# Design review: a minibinder against a tick single domain-containing protein

The binder covered a patch of β-sheet and adjoining loops on its target, a single domain-containing protein from hard ticks (Ixodidae). The patch offered a strand edge open to backbone pairing, beside a sheet face of mixed hydrophobic and polar side chains.

Target sequence: MWLLSRLLFTATMVLTEWHAVNGYVSIAKVSLQNGECDFNGTKVAPGHPLSLEVPCEMWTCSTHDGQTGDLSIEGCGTVRAGAGCRKVKGTGVYPGCCENLICD

Starting minibinder, 93 residues: GPHQNGLPFPPDDWKLVVRLPHLGVSPENIAEMKKMARDQMFEQFVEQARARAGLTGEPTPEEMAALRKEFDAFYAENQDPFDQAIERFAKNA

The two are predicted to dock like this:
């Protein structure tokens, strides 16, 4: 019941009018190494967010038990190009690397 | 731990992904984004917990109540990092 309702809701939102999702936040439980979050071979210290260009994201580490970390990942939203505009990738680290519109 | 005393739970290394509109930085809009995020996190919590346990079919009302209880405890334990992530998201254009 719940999963079917979720799938039907998601499919409806995707098919016709789903244009409004902007940005994403991802939260994961990760291992700590020397008190730092360890994710994909990259370490993030609590209190020192890591802004990246590739992937275009900002990673933030916190810990509450000293054994596991909470890694928060923030990423770019979807931009929609209308007539006379096109999407181009930005420059620098997040959020500068997010797509922008260039319009004629 | 709590994984041994109830319905199947997500693993310790699980990941939640929420998609949020940029509603603005007012306290009312940030609260709305937090509510949207919490609802999406619960849906993913249920999906991942059941998938890890190999469960198929429709969840029973008893199963959903137990998952809600477990999710609420999980959310409360992690609320500060969740809140901070949403607040940072709201500030970044």
């Amino acid at each position: 019941m719940w999963l079917l309702s979720r799938l039907l809701f998601t499919a409806t939102m995707v098919l016709t009018e789903w244009h409004a999702v902007n940005g994403y936040v991802s939260i994961a439980k990760v291992s700590l190494q020397n008190g730092e979050c360890d994710f994909n071979g990259t370490k993030v210290a609590p209190g020192h967010p890591l802004s990246l260009e590739v992937p275009c994201e900002m990673w933030t580490c916190s810990t509450h038990d000293g054994q596991t970390g909470d890694l928060s990942i923030e990423g770019c939203g979807t931009v929609r190009a209308g007539a006379g505009c096109r999407k181009v990738k930005g420059t620098g680290v997040y959020p500068g690397c997010c797509e922008n519109l260039i319009c004629d | 731990g709590p994984h041994q005393n109830g319905l199947p739970f997500p693993p310790d290394d699980w990941k939640l992904v929420v998609r949020l509109p940029h509603l603005g930085v007012s306290p009312e809009n940030i609260a709305e984004m937090k509510k949207m995020a919490r609802d999406q996190m619960f849906e993913q919590f249920v999906e991942q917990a059941r998938a890890r346990a190999g469960l198929t079919g429709e969840p029973t009302p008893e199963e959903m109540a137990a998952l809600r209880k477990e999710f609420d405890a999980f959310y409360a334990e992690n609320q500060d990092p969740f809140d901070q992530a949403i607040e940072r998201f709201a500030k970044n254009a």

In the starting design, the binder's first strand paired with the target, its L16, V18 and L20 forming backbone hydrogen bonds with target I27, V25 and G23. The binder's second helix lay across the sheet, reaching target T60, D70, S72 and E74.

Nothing was measured: all structures and outcomes here were computed predictions. Each variant was made from, and compared with, the best design up to that point, called the baseline.

## 1. H22F

Against the baseline, H22F was predicted to lose on binding. Binder H22 sat in a loop and only grazed target G23. With phenylalanine there, the binder could not be placed reliably, so no particular contact could be blamed. The starting design remained the baseline.

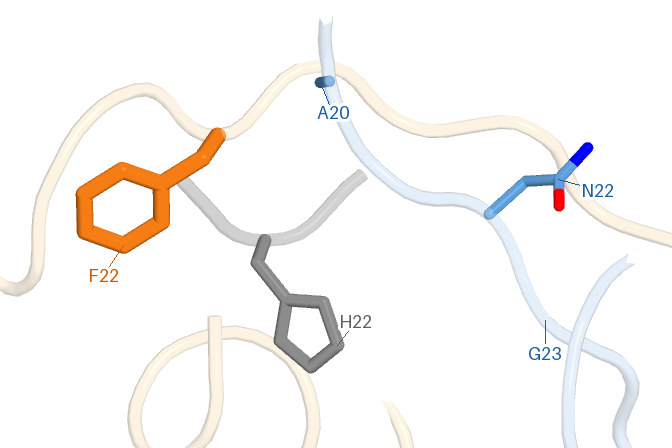
H22F near target A20, N22 and G23, with the old side chain in gray, the new one in orange and target residues in blue. Dashes in these pictures mark polar contacts in a single prediction; some don't hold up in repeat predictions, and the text doesn't count them.

## 2. L16F

The L16F variant's predicted affinity for the target increased greatly. This binder strand position kept its backbone pairing with target I27. Elsewhere, binder N78 lost its hydrogen bond to target K29, and binder R88 came away from target M58. The contacts did not explain the gain, though phenylalanine suits β-strands and may have steadied the pairing segment. L16F was carried forward.

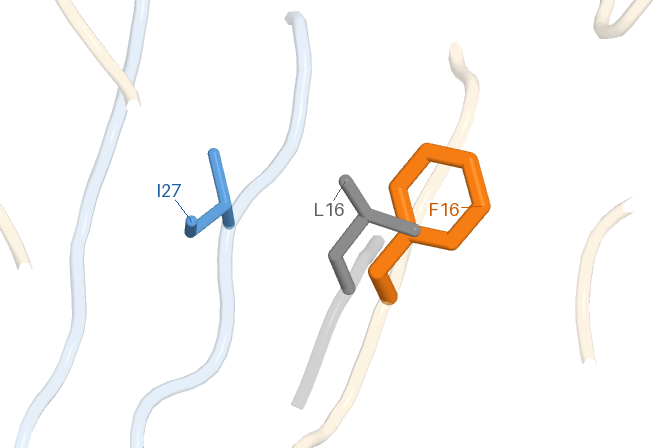
L16F beside target I27.

## 3. V17R

Set against the baseline, the V17R variant was modelled to bind tighter. The binder's valine had rested against target S26. Arginine reached farther from the strand, lying along target Y24, hydrogen bonding to S26 and forming a salt bridge with E57. Its long aliphatic stem and charged tip could both have contributed. V17R joined the baseline.

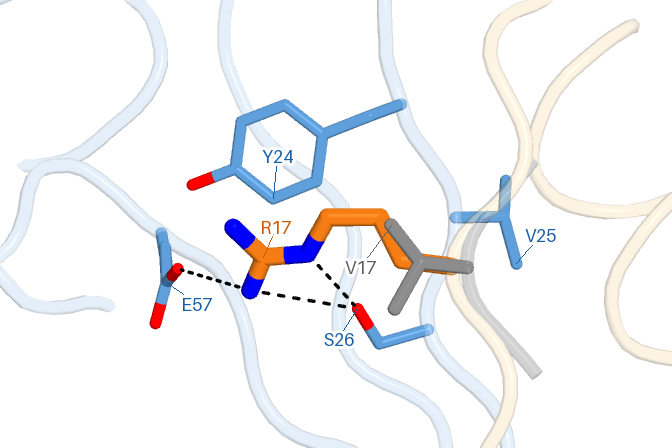
V17R with target Y24, V25, S26 and E57.

## 4. R17M and P81V

R17M with P81V amounted to a predicted improvement. On the binder strand, methionine gave up arginine's hydrogen bond and salt bridge but packed against target Y24 and S26, suggesting that a long side chain could serve without a charge. In the second helix, valine touched target D70 as proline had, while restoring a backbone NH. This comparison could not divide the credit, and both replacements were carried forward.

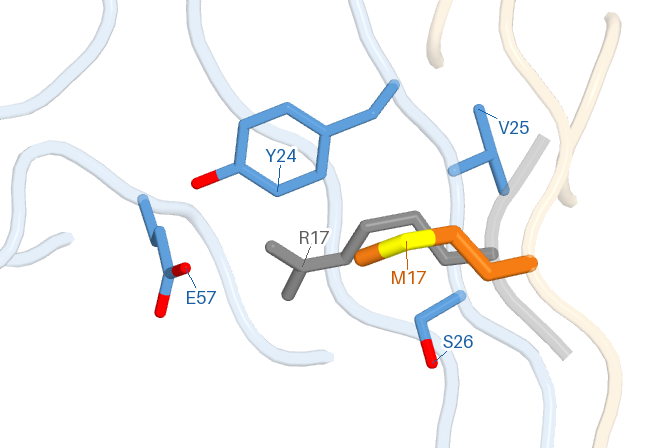
R17M with target Y24, V25, S26 and E57.

## 5. W14S

The W14S variant showed essentially unchanged predicted binding. Binder W14, in the loop before the strand, had packed against target I27, A28 and K29 and paired with the K29 backbone. Serine only brushed these residues. Binder N78 regained its hydrogen bond to target K29, but the contacts did not clearly explain the tie. The baseline kept W14.

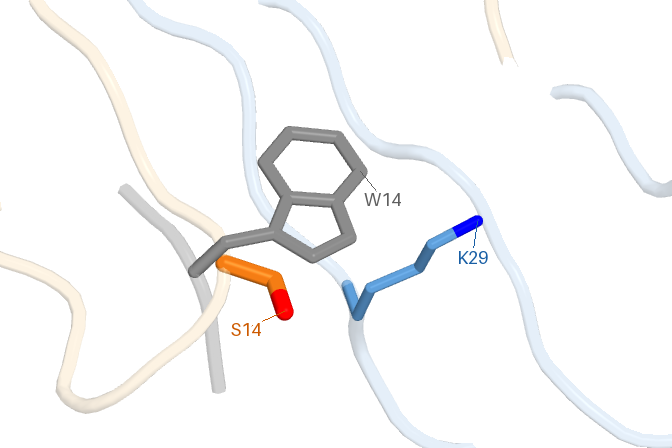
W14S near target K29, with the old binder laid onto the new pose.

## 6. R88L

Against the baseline, R88L was expected to lose heavily on binding. From the second helix, binder R88 had hydrogen bonded to target T60 and S72. Leucine packed against target M58 and T60 but had nothing to offer the hydroxyl groups, a likely reason for the loss. Binder V18 also lost its packing against target V25, while binder D80 settled against target H64. R88 stayed.

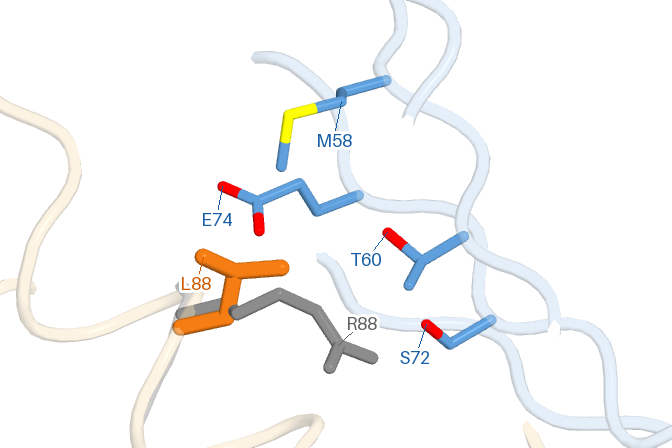
R88L with target M58, T60, S72 and E74.

## 7. L20R and F89S

The computed affinity of the variant with L20R and F89S decreased sharply. Binder L20 had paired with the backbone of target G23, whereas arginine merely skimmed target W18 and V21. Binder F89 had covered target G23, V25 and E74 from the helix, whereas serine hydrogen bonded to the backbone of target V21. The binder took a different pose. Either replacement could have dislodged it, and neither was kept.

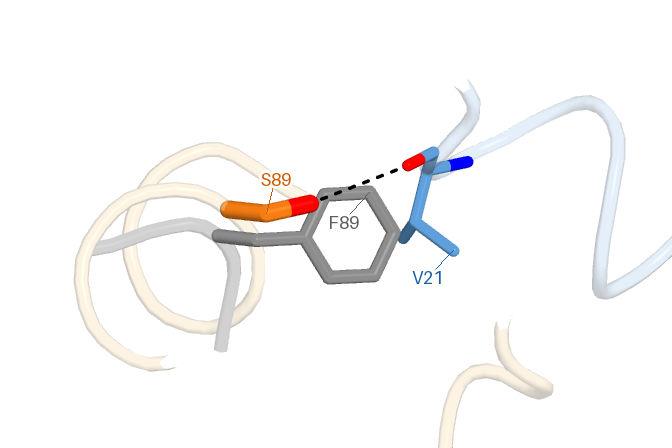
F89S near target V21, with the old binder superimposed on the new pose.

## 8. P21L

Compared with the baseline, the P21L variant was predicted to bind far more weakly. Binder P21, in the loop just past the strand, had made only glancing contact with target V21 and N22, yet the variant had no dependable pose. Proline restricts the backbone, so its value may have lain in shaping the loop. P21 was retained.

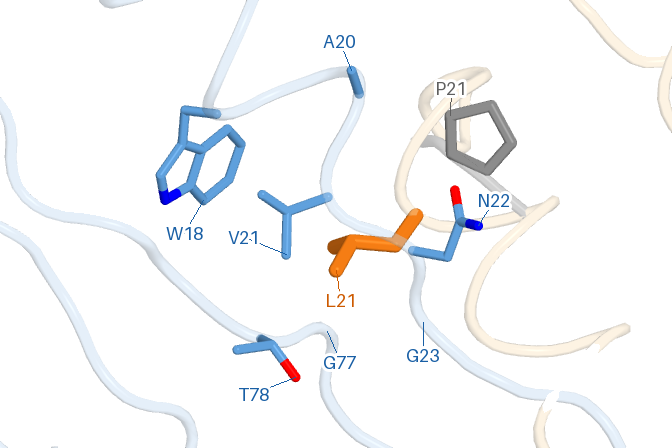
P21L laid onto the earlier design's pose, with target W18, A20, V21, N22, G23, G77 and T78.

## 9. W14F and K15V

Together, W14F and K15V were a neutral change in the predictions. Binder F14 touched target I27 and A28 only lightly and lacked tryptophan's backbone bond to target K29, which hydrogen bonded to binder N78 instead. On the binder strand, V15 leaned on target A28 as lysine had. The tie could have concealed opposing effects, and neither replacement was adopted.

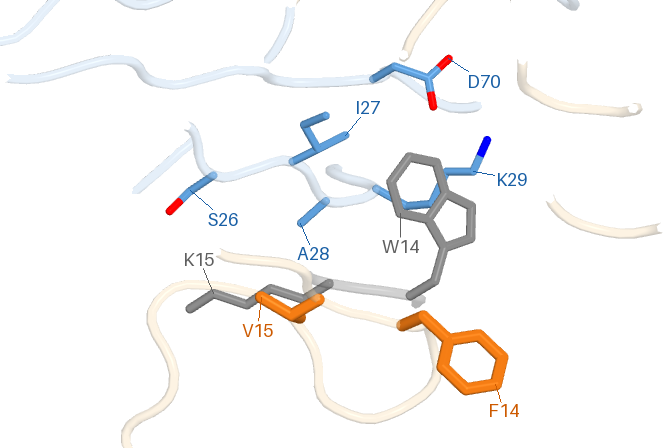
W14F and K15V with target S26, I27, A28, K29 and D70.

## 10. P21I

The P21I variant showed much poorer modelled binding. As with leucine, exchanging binder P21 and its faint contacts with target V21 and N22 left no reliable placement. The failure of both aliphatic replacements strengthened the inference that this loop relied on proline's geometry or compactness. The baseline stood.

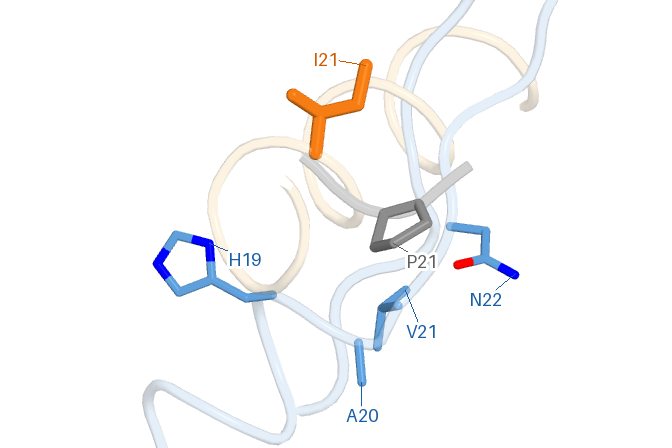
P21I laid onto the earlier design's pose, with target H19, A20, V21 and N22.

## 11. D80L

Against the baseline, D80L lost on predicted binding. Binder D80, in the second helix, had hydrogen bonded to target H64, while leucine found no steady contact. A carboxylate is a natural partner for histidine, and removing that pairing probably caused the decline. D80 was kept.

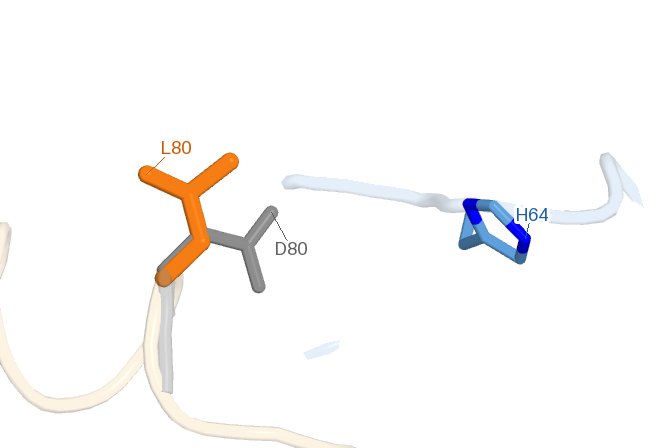
D80L beside target H64.

## 12. A85L

The A85L variant's expected affinity fell steeply. Binder A85 had nestled against target I27 where the helix met the sheet, and with leucine no trustworthy pose emerged. The space probably fitted a methyl group but could not take leucine without forcing the helix away. Alanine stayed.

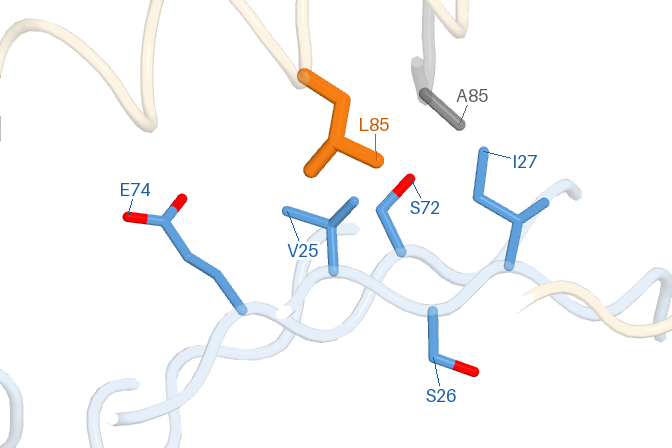
A85L with target V25, S26, I27, S72 and E74.

## 13. V81P

Relative to the baseline, the V81P variant was computed to bind more weakly. This reversion isolated one replacement from variant 4 and showed that binder V81 helped with M17 present. Both residues packed against target D70, so the difference may have come from the backbone, where proline cannot donate a helical hydrogen bond. V81 was retained.

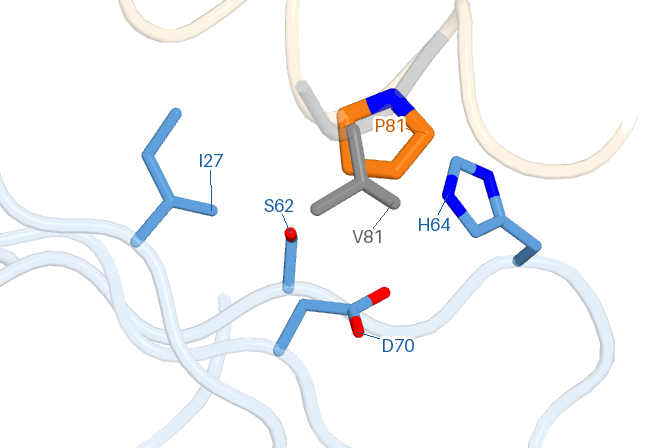
V81P with target I27, S62, H64 and D70.

## 14. K15T

K15T came out as a neutral change in predicted binding. Threonine met target A28 from the binder strand just as lysine had. That small side chain apparently demanded neither length nor charge of its partner. The baseline kept K15.

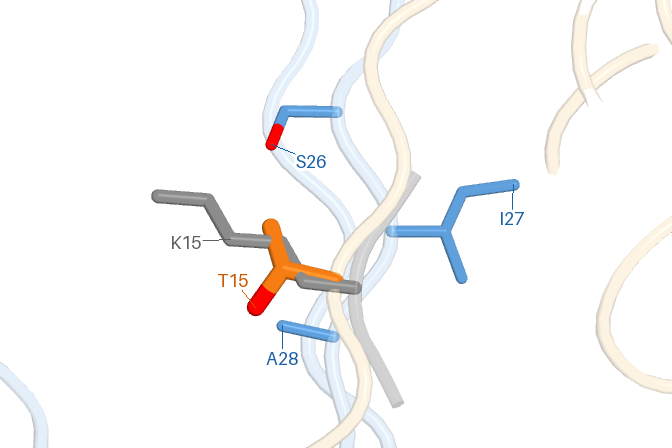
K15T with target S26, I27 and A28.

## 15. R19T and F89R

The variant with R19T and F89R showed far poorer predicted binding. Binder R19 had skimmed target N22, G23 and Y24, and threonine packed against N22. At binder position 89, arginine lost the ring's packing on target V25. It lay against target V21 and G23, formed a salt bridge with E74, and hydrogen bonded to Y94 and the Y24 backbone.

The pose shifted: binder W14 traded its backbone bond with target K29 for bonds with S26 and I27 and lost its packing on I27 and A28, while binder D13 met target A28. The new polar contacts apparently did not make up for the displacement. Neither replacement was isolated, and both were dropped.

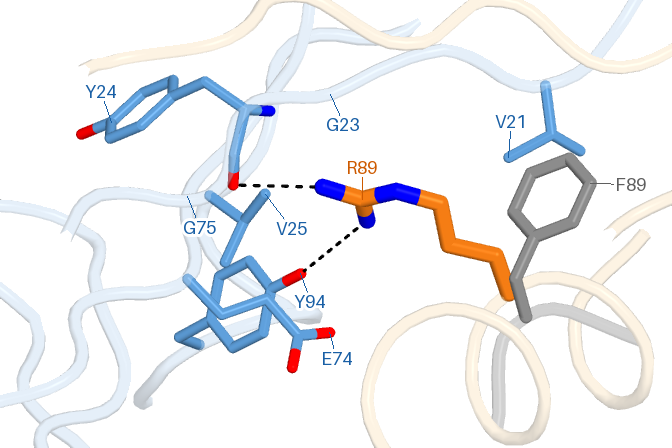
F89R with target V21, G23, Y24, V25, E74, G75 and Y94, with the old binder laid onto the new pose.

## 16. W14F

Against the baseline, W14F alone was predicted to lose badly on binding. Phenylalanine only grazed target I27, A28 and K29, losing tryptophan's packing and backbone bond, while binder N78 again bonded to target K29. Similar changes had accompanied the ties for W14S and for W14F with K15V, so the contacts did not explain this loss. K15V appeared to offset it in the paired variant. W14 stayed.

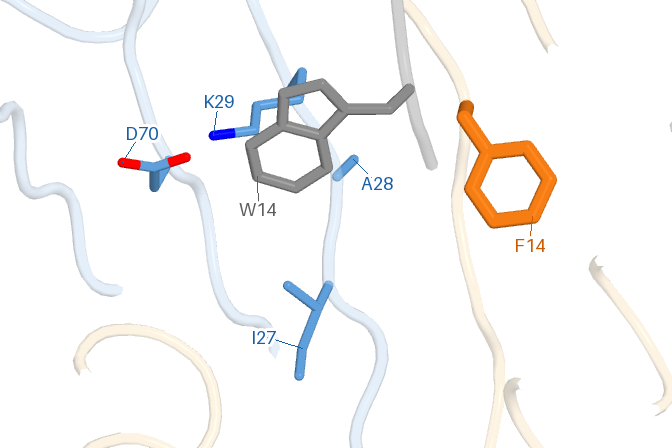
W14F with target I27, A28, K29 and D70.

## 17. F89T

The F89T variant's modelled affinity decreased greatly. Binder F89's packing over target G23, V25 and E74 disappeared, along with its backbone hydrogen bond to E74, and threonine met target V21 in a different pose. Every variant lacking F89 had moved, and this single replacement supported the inference that the broad, nonpolar ring anchored the helix. F89 was kept.

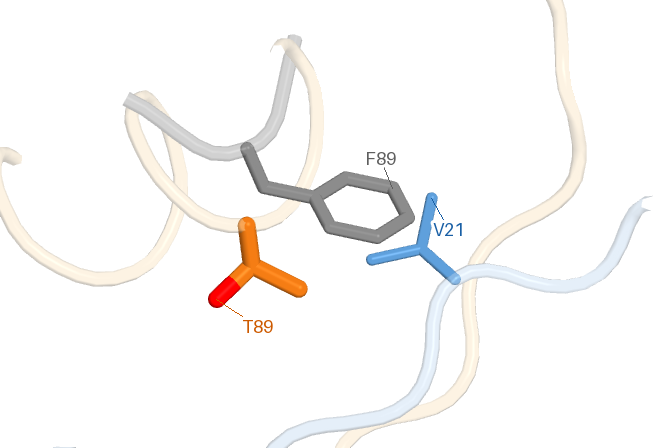
F89T near target V21, with the old binder superimposed on the new pose.

## 18. K15T and R19Q

The variant with K15T and R19Q was predicted to bind about as well as the baseline. Binder T15 maintained the contact with target A28. Binder Q19 brushed target G23 and Y24 much as arginine had, without reaching N22. Neither strand position seemed to need its positive charge, and the baseline was unchanged.

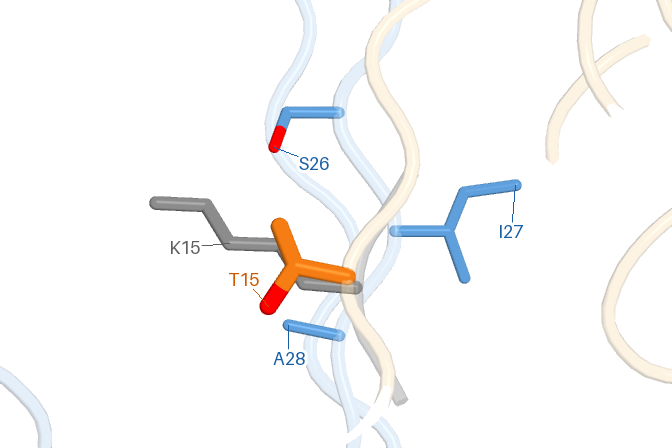
K15T with target S26, I27 and A28, with the old binder laid onto the new pose.

## The best design and what this target wanted

Variant 4 was the best design overall, differing from the start by L16F, V17M and P81V. It was predicted to bind far better than the starting design, with a confidently modelled interface.

Final sequence: GPHQNGLPFPPDDWKFMVRLPHLGVSPENIAEMKKMARDQMFEQFVEQARARAGLTGEPTPEEMAALRKEFDAFYAENQDVFDQAIERFAKNA

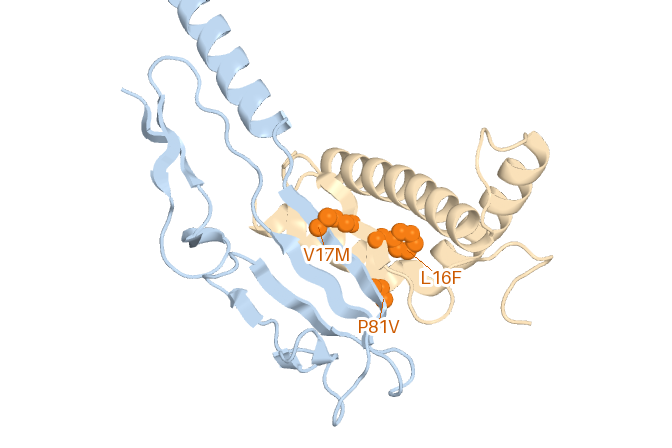
The whole final complex, with the target in pale blue, the binder in pale orange and the side chains that differ from the start as orange spheres.

The predictions favored a binder strand whose positions 16, 18 and 20 paired with the backbone of target I27, V25 and G23. They preferred phenylalanine to leucine at 16, and a long side chain at 17 that reached target Y24, though methionine's own advantage over arginine was not established. Binder positions 15 and 19 tolerated the loss of their charges. Tryptophan was the safe choice at 14, where replacements behaved inconsistently.

On the binder helix, the predictions favored an aromatic ring at 89 over target G23 and V25, a small residue at 85 against target I27, and valine over proline at 81. Polar target residues were best met by polar partners: binder D80 for target H64, and binder R88 for target T60 and S72. Binder F82 and N92 also sat in the interface but were never varied.

The changes to avoid, on these predictions, were leucine in place of those polar partners, extra bulk at 85, loss of the ring at 89, and bulky hydrophobic replacements for binder P21 or H22, whose loop mattered despite scarcely touching the target.